# Substitutions in a nanobody designed against a DUF6968 protein

The target, a DUF6968 family protein from Sphingomonadales: MEQSDPFLERTYLLDGTELTCRFYQPVSDGQDFSCRYEIKWPDGLRSRSAWGVDSVQSLLLAMQAMHSDLLLRRERDGLEVRWLDGRELGLPPLSGNTSATRG

The starting binder, a 122-residue nanobody (VHH): QVQLVESGGGLVQAGASLRLSCAASGSISNSNILRMGWYRQAPGKQRELVAAINNADGSTNYADSVKGRFTISRDRAKNMVYLQMNSLKPEDTAVYYCNFRYKEGDLTLGSWGQGTQVTVSS

Co-folded model of the target and the binder:
């Protein structure tokens, strides 16, 4: 078997069911890098990539995009995703996400 | 959220043609779409770019292995992208994935479809 794509994985809980999230190794697209991520929702797989200027930034931006996706499902669909025993999701915030707590 | 659905794959003999289609659904403004493209992934290989089209100016980019045989086109009003594949070869066998690259806030993101299988027999 060839070296596989996925290199980072996080499992969350959603109503007692595991929610698997994955990041794939960043790849060059000639000028920039992209990092693909997946969220295995019970109602379907969500897969997107984020583009950054190098492999590190692409991974950081993919983590931020995943964080935003998880929060959106909580807000719009009431899907209460938890990590460990809490609501904090262990992902870097988008600009302003952590600033919501300084209110 | 953007969902992409590919169609048009199948089993054909070498030398045949196929036309792939990809439809975007969900809330997406055409002005936020930067690029639409087709990628492919053969068994045991990494996903590779096949063809892309810049949404603003229509300029195209092709992998060397498909130049002259494949043509990408778009329908901007319907947020659709197409891949006309002529003179198919066994080495074109792969799952073909559609990708739309777009702006979401300050981020450049891209959504992937589920893929459509193209199999070319000799």
């Amino acid at each position: 078997m060839e070296q596989s794509d996925p290199f980072l994985e996080r499992t969350y809980l959603l109503d007692g069911t595991e929610l698997t999230c994955r990041f794939y190794q960043p790849v060059s697209d000639g000028q920039d890098f992209s990092c693909r991520y997946e969220i295995k929702w019970p109602d379907g797989l969500r897969s997107r990539s984020a583009w950054g200027v190098d492999s590190v930034q692409s991974l950081l931006l993919a983590m931020q995009a995943m964080h935003s996706d998880l929060l959106l499902r909580r807000e719009r669909d009431g899907l209460e995703v938890r990590w460990l025993d809490g609501r904090e999701l262990g992902l870097p915030p988008l600009s302003g996400n952590t600033s919501a707590t300084r209110g | 959220q953007v969902q992409l659905v590919e169609s048009g794959g199948g089993l054909v003999q070498a030398g045949a043609s196929l036309r792939l289609s990809c439809a975007a659904s969900g809330s997406i403004s055409n002005s936020n779409i930067l690029r639409m493209g087709w990628y492919r992934q053969a068994p045991g290989k990494q996903r590779e770019l096949v063809a892309a089209i810049n949404n603003a100016d229509g300029s195209t980019n092709y992998a060397d292995s498909v130049k002259g045989r494949f043509t990408i086109s778009r329908d901007r009003a319907k947020n659709m992208v197409y891949l006309q594949m002529n003179s198919l070869k066994p080495e074109d066998t792969a799952v073909y994935y559609c990708n739309f690259r777009y702006k979401e806030g300050d981020l450049t993101l891209g959504s992937w479809g589920q893929g459509t299988q193209v199999t070319v027999s000799s």

All structures and binding outcomes here are computed predictions, not laboratory measurements. Residues are numbered sequentially along each chain, not by an antibody scheme.

The site includes a target strand, G44 to W51, and helical residues L61, A65, D69 and L72, with D29 and L94 contributed by loops. The binder's third variable loop, CDR3, and the framework just after it lie along the strand: binder T108, G110 and W112 make backbone hydrogen bonds with target W51, S49 and S47, respectively.

Each variant is made from, and compared with, the best design so far, called the parent.

## Y102K/L107M

In CDR3, Y102 hydrogen-bonds to target R48, while L107 rests against target L61, A65 and L94. Y102K/L107M is predicted to have little effect on binding, so the parent stays.

K102 has no lasting target contact, and M107 meets target L61 and Q64. Elsewhere, binder R35 and Y39 engage target D29, binder R101 pairs with target D32, and binder Q1 leaves target R46. These gains and losses may offset each other.

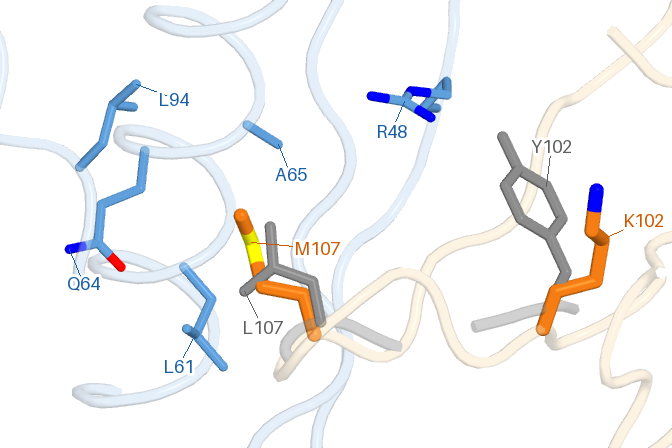
Y102K/L107M near target R48, L61, Q64, A65 and L94, with old side chains gray, new ones orange and target residues blue. Here and below, any dashes link polar atoms that lie close in one sampled model; the text goes by what most predictions agree on, which may be fewer bonds.

## T108Y

Binder T108 lies against target W51 as well as bonding to its backbone. If you make T108Y, predicted binding goes down.

Y108 keeps the backbone bond but loses the packing. Threonine's compact, branched side chain probably fits beside the tryptophan better than a long aromatic one.

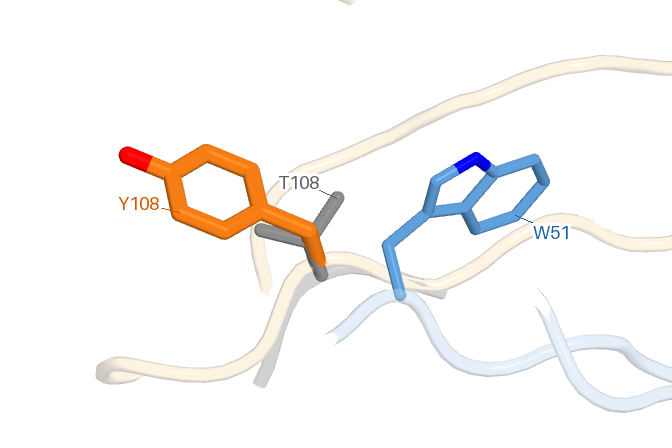
T108Y beside target W51.

## E104K/L109R

In CDR3, E104 forms a salt bridge with target R48, and L109 sits against target A50 and A65. Per the model, E104K/L109R probably impairs recognition severely.

The binder can no longer be placed reliably. Lysine would face a like charge and arginine would bring charge onto a nonpolar patch, so either could be responsible.

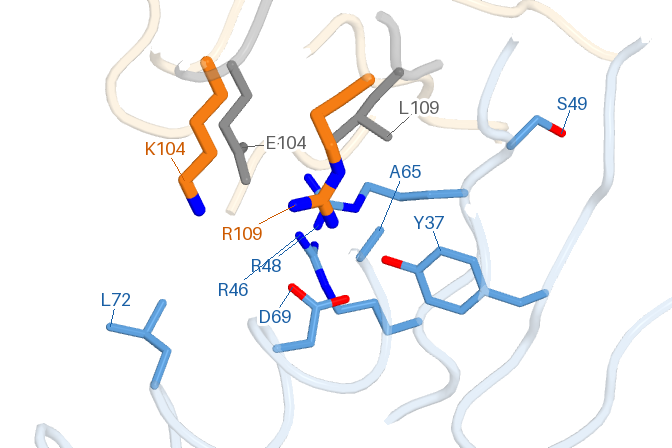
E104K/L109R overlaid on the parent's pose, near target R48, A65 and D69.

## Y102F/G110Y

Binder Y102 hydrogen-bonds to target R48, and binder G110 pairs with the backbone of target S49. Y102F/G110Y is predicted to weaken binding greatly.

No dependable arrangement of the complex emerges. Phenylalanine lacks tyrosine's hydroxyl, and a ring in place of glycine may crowd the paired backbones, but the effects cannot be separated.

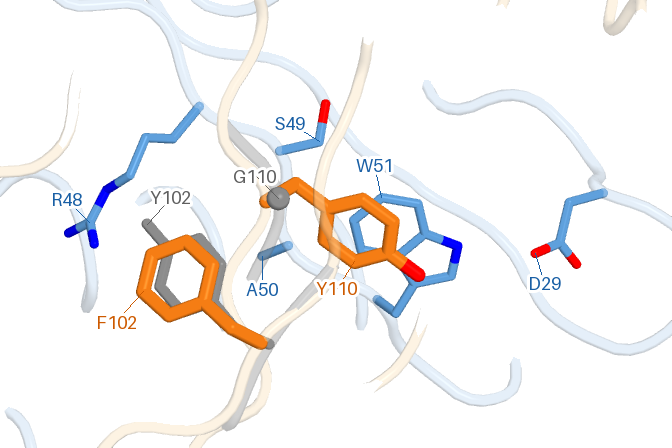
Y102F/G110Y overlaid on the parent's pose, near target D29, R48, S49 and W51.

## R101Y

R101, in CDR3, forms a salt bridge with target D29 and leans on target W51. With R101Y, expected binding drops sharply.

The model cannot settle on a binding position. Losing the charge might matter, or a rigid ring might fit poorly where a flexible chain lay against the tryptophan.

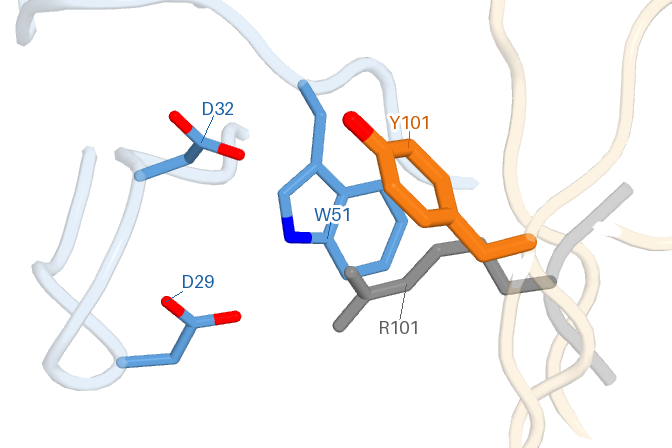
R101Y with target D29, D32 and W51.

## L109F

Binder L109 covers target A50 and A65, between strand and helix. The model suggests that L109F badly impairs recognition.

There is no trustworthy pose to inspect. Since phenylalanine is also hydrophobic, the likely problem is size or shape: the space over these alanines may not admit a broad, flat ring.

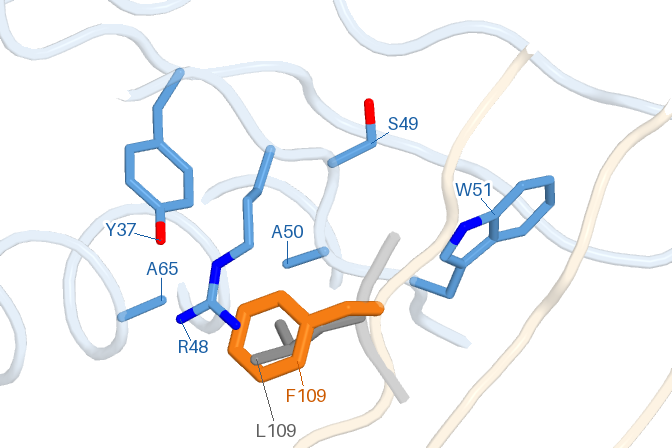
L109F among target Y37, A50, W51 and A65.

## N55H/R101Q

N55, in CDR2, has no stable contact with the target, whereas binder R101 engages target D29 and W51. N55H/R101Q improves predicted binding, and this variant becomes the parent.

H55 also makes no stable contact. Q101 gives up the salt bridge but stays against target W51, so a positive charge here appears dispensable, and the trouble with R101Y was more likely its ring. Neither substitution is tested alone, so the gain belongs to the pair.

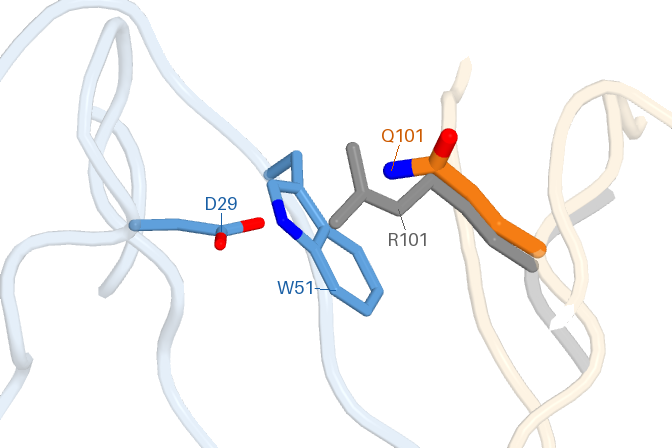
R101Q with target D29 and W51.

## E104L/T108S

Binder E104 pairs with target R48, and binder T108 rests on target W51. If you make E104L/T108S in the new parent, modelled binding falls.

L104 only grazes the arginine, S108 keeps the backbone bond without the packing, and binder Q1 no longer lies against target R46. Losing either the carboxylate or threonine's methyl group could explain the decline.

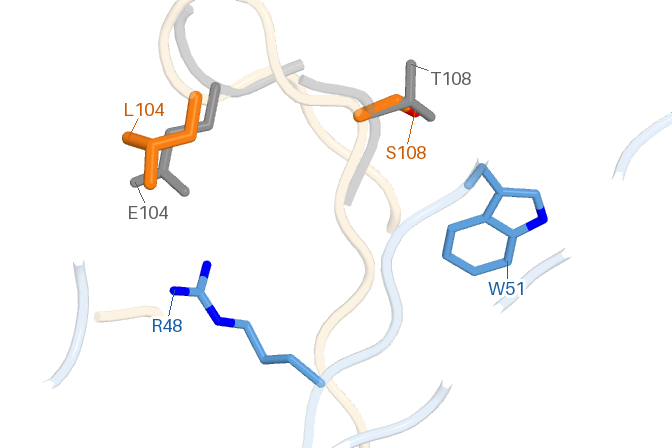
E104L/T108S beside target R48 and W51.

## Y102F/G110V

Binder Y102 and G110 hydrogen-bond to target R48 and the S49 backbone, respectively. Per the model, Y102F/G110V probably impairs recognition.

The binder adopts a different pose, with F102 making no lasting contact and V110 bonding to the backbone of target S99. A side chain at 110 may disturb the original strand pairing, although both variants that replace this glycine also carry Y102F.

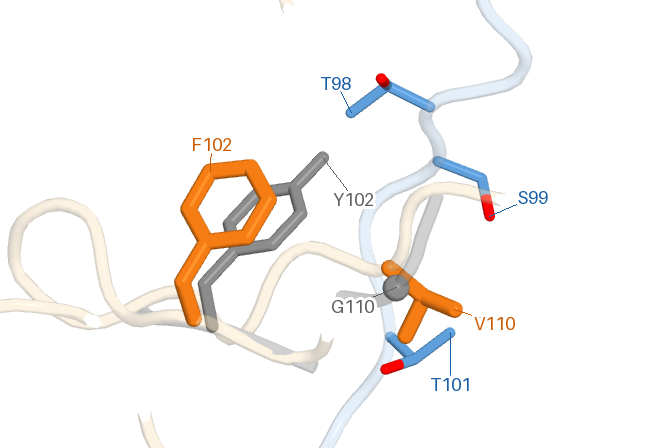
Y102F/G110V near target T98, S99 and T101, with the parent overlaid on the variant's pose.

## D106E/L109G

In CDR3, D106 has no regular target partner, while L109 contacts target A50 and A65. D106E/L109G is predicted to weaken binding.

The binder docks differently, with G109 just brushing target S99 and A100. Removing leucine's side chain plausibly removes a hydrophobic anchor, though D106E may contribute.

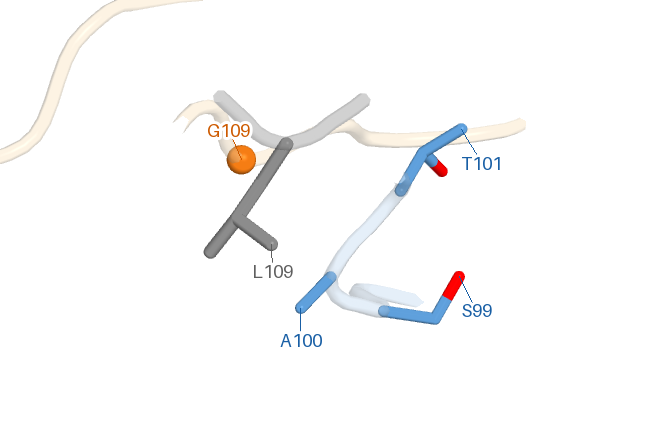
L109G near target S99, A100 and T101, with the parent overlaid on the variant's pose.

## Q101M

Binder Q101 lies against target W51. If you make Q101M, predicted binding stays put, and the parent keeps glutamine.

M101 makes the same contact. One side chain is polar and the other nonpolar, so what seems to count is a flexible chain that can lie along the indole ring.

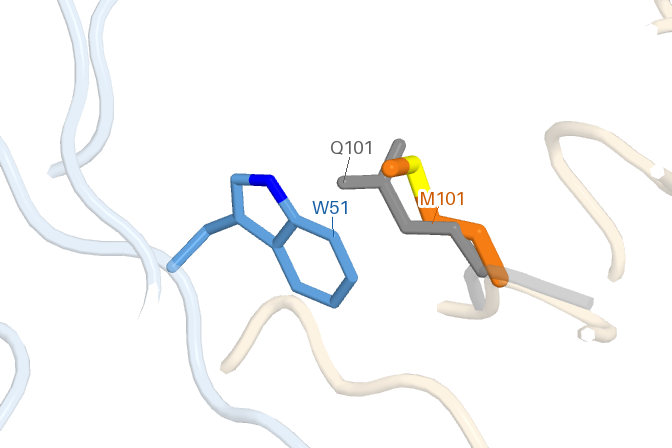
Q101M beside target W51.

## L107I

In this parent, binder L107 contacts target L61. According to the model, L107I probably leaves recognition intact, and it is not carried forward.

I107 also meets L61, suggesting that this hydrophobic contact is insensitive to where the side chain branches.

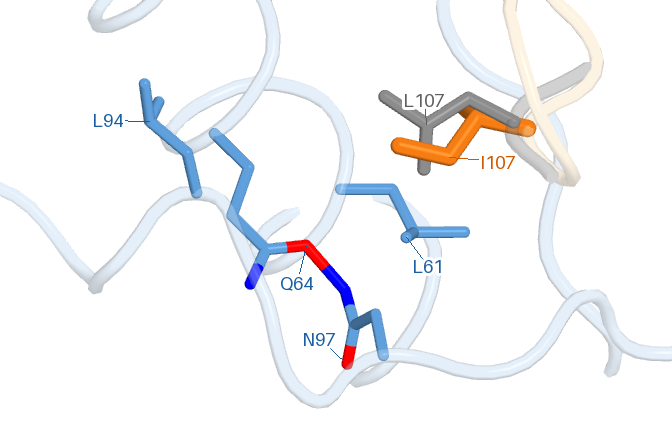
L107I with target L61, Q64, L94 and N97.

## M36L

M36, in CDR1, makes no persistent contact with the target. M36L improves computed binding and joins N55H/R101Q in the parent.

L36 makes no such contact either, so the contacts do not explain the gain. An effect on the nanobody's own packing is possible.

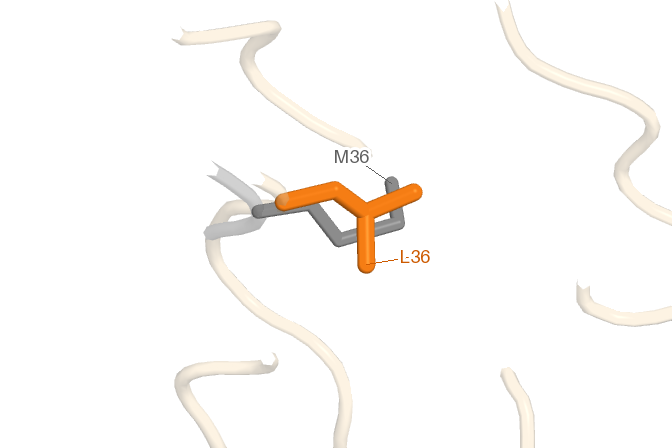
M36L, with no target residue close enough to be drawn.

## R35N/S111A

In the current parent, CDR1 residue R35 forms a salt bridge with target D29, and CDR3 residue S111 lightly touches target R46, S47 and R48. Make R35N/S111A, and predicted binding falls steeply.

The pose changes: N35 has no stable partner, and A111 only skims target N97. Loss of the salt bridge is a plausible cause, but this variant does not isolate it.

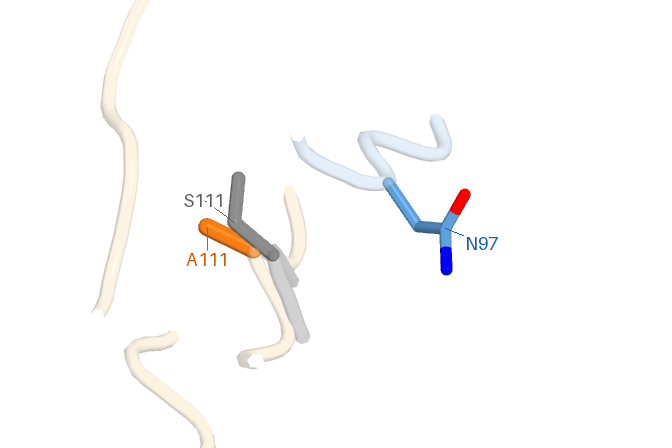
S111A near target N97, with the parent overlaid on the variant's pose.

## N99S

N99, near the base of CDR3, makes only glancing contact with target W51. Per the model, N99S probably impairs recognition severely.

Binder S99 loses that contact and the pose shifts. Binder L49 reaches target D29, but binder Q1 stops packing against target R46 and L72, and binder W112 loses its backbone bond to target S47. Asparagine may help hold CDR3 in position, which would make it more important than its slight contact suggests.

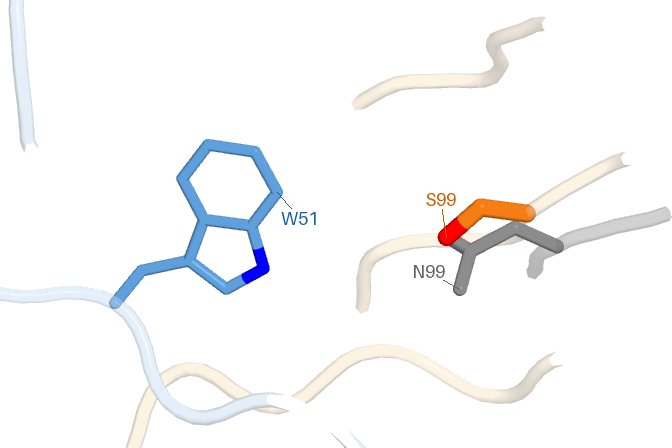
N99S with target W51.

## Y102E

Binder Y102 hydrogen-bonds to target R48. Y102E is predicted to weaken binding.

Glutamate could in principle pair with arginine, but the binder takes another pose and E102 finds no lasting partner. The lost hydrogen bond may not be the whole explanation, since Y102K/L107M loses it without a net cost. Another negative charge near binder E104 and D106 might unsettle the loop.

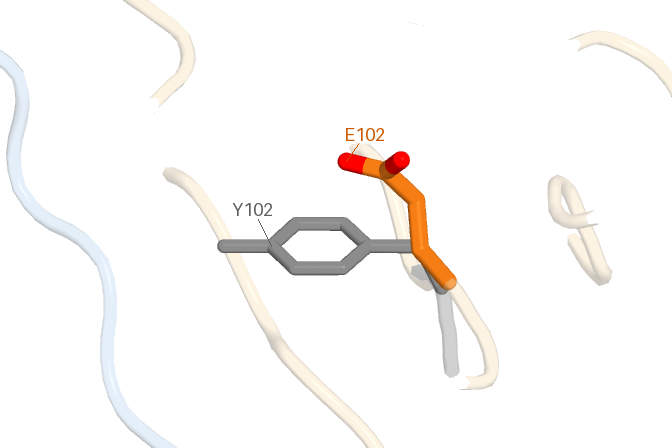
Y102E, with the parent overlaid on the variant's pose and no target residue close enough to be drawn.

## L107F

Binder L107 now touches target L61 and L94. With L107F, expected binding stays about level, and the parent is unchanged.

F107 lies against target L61, Q64 and A65. Binder Y39 gains a hydrogen bond to target D29, while binder Q1 loses its packing with target L72. This patch seems roomy enough for several hydrophobic shapes.

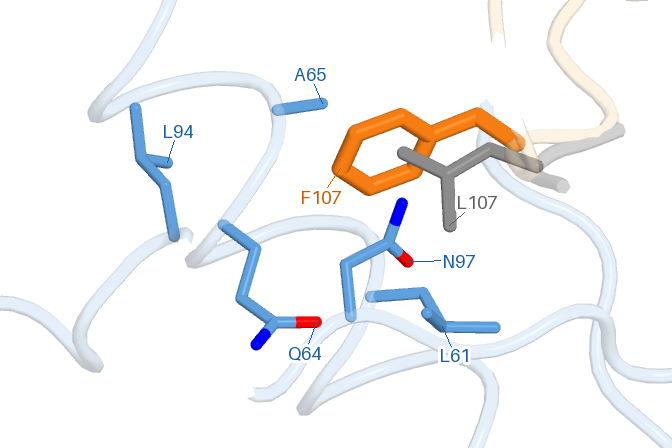
L107F among target L61, Q64, A65 and L94.

## E104R

Binder E104 forms a salt bridge with target R48. The model indicates that E104R probably impairs recognition greatly.

R104 hydrogen-bonds to target S68 and the A65 backbone and pairs with target D69, but sits close to the positive R48. Binder L107 gains contact with target A65, and binder Q1 loses its packing against target R46 and L72. Trading attraction to R48 for repulsion likely outweighs the new bonds, consistent with the declines in variants carrying E104K or E104L.

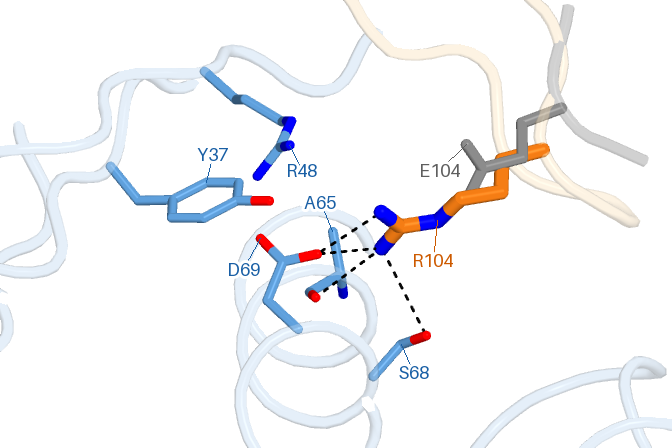
E104R with target R48, A65, S68 and D69.

## L109Y

Binder L109 sits against target A50 and A65. L109Y is predicted to weaken binding drastically.

As with L109F, no reliable pose is found. An aromatic ring again seems too bulky, and tyrosine also brings a hydroxyl to a nonpolar surface.

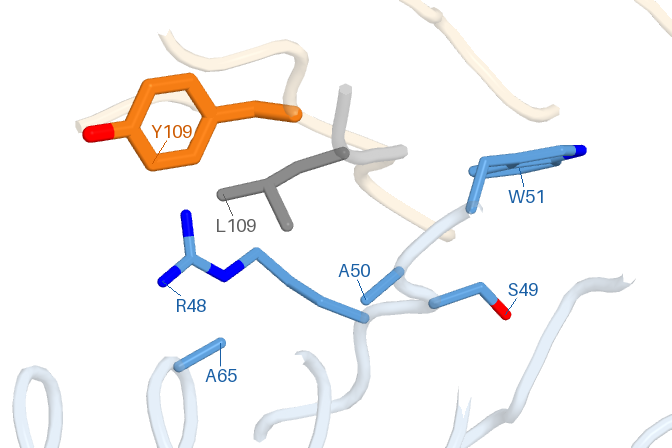
L109Y overlaid on the parent's pose, near target A50, W51 and A65.

## The resulting design

The best design overall is M36L/N55H/R101Q: QVQLVESGGGLVQAGASLRLSCAASGSISNSNILRLGWYRQAPGKQRELVAAINHADGSTNYADSVKGRFTISRDRAKNMVYLQMNSLKPEDTAVYYCNFQYKEGDLTLGSWGQGTQVTVSS

It is predicted to bind better than the starting nanobody, with moderate confidence in the modelled interface. It retains the backbone pairing along the target strand, and target D29 now forms its salt bridge with binder R35. In the framework, Q1 adds a hydrogen bond to target D69 and Q41 makes one to target S4, while R47 rests against target R36 despite their like charges.

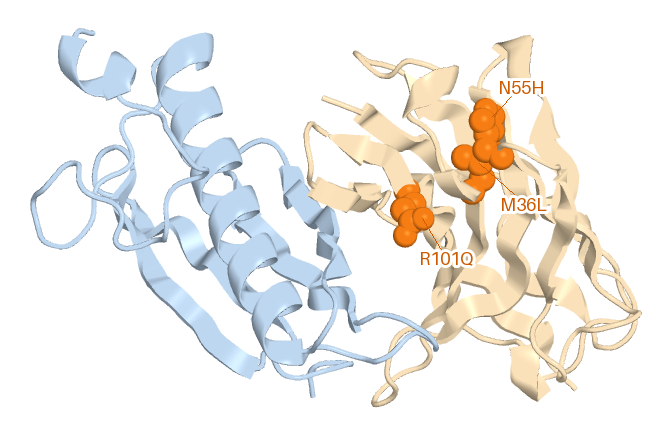
The final complex, with the target pale blue, the binder pale orange and the side chains of M36L/N55H/R101Q as orange spheres.

## What this target wants from a binder

The predictions favor a binder that pairs its backbone with target S47, S49 and W51 through W112, G110 and T108. They favor leucine at binder position 109 over target A50 and A65, a negative charge at 104 facing target R48, and threonine at 108 beside target W51. Binder N99 is worth keeping despite its slight contact. So are R35, Y102 and G110, although the evidence for them comes mostly from paired substitutions.

There is more freedom at binder position 107, where leucine, isoleucine and phenylalanine fare alike, and at 101, where flexible glutamine or methionine suits target W51. Leucine is favored at 36 for reasons the contacts do not reveal, and H55 is supported only together with Q101.

The predictions argue against aromatic rings at binder position 109, tyrosine at 101 or 108, glutamate at 102 and a positive charge at 104.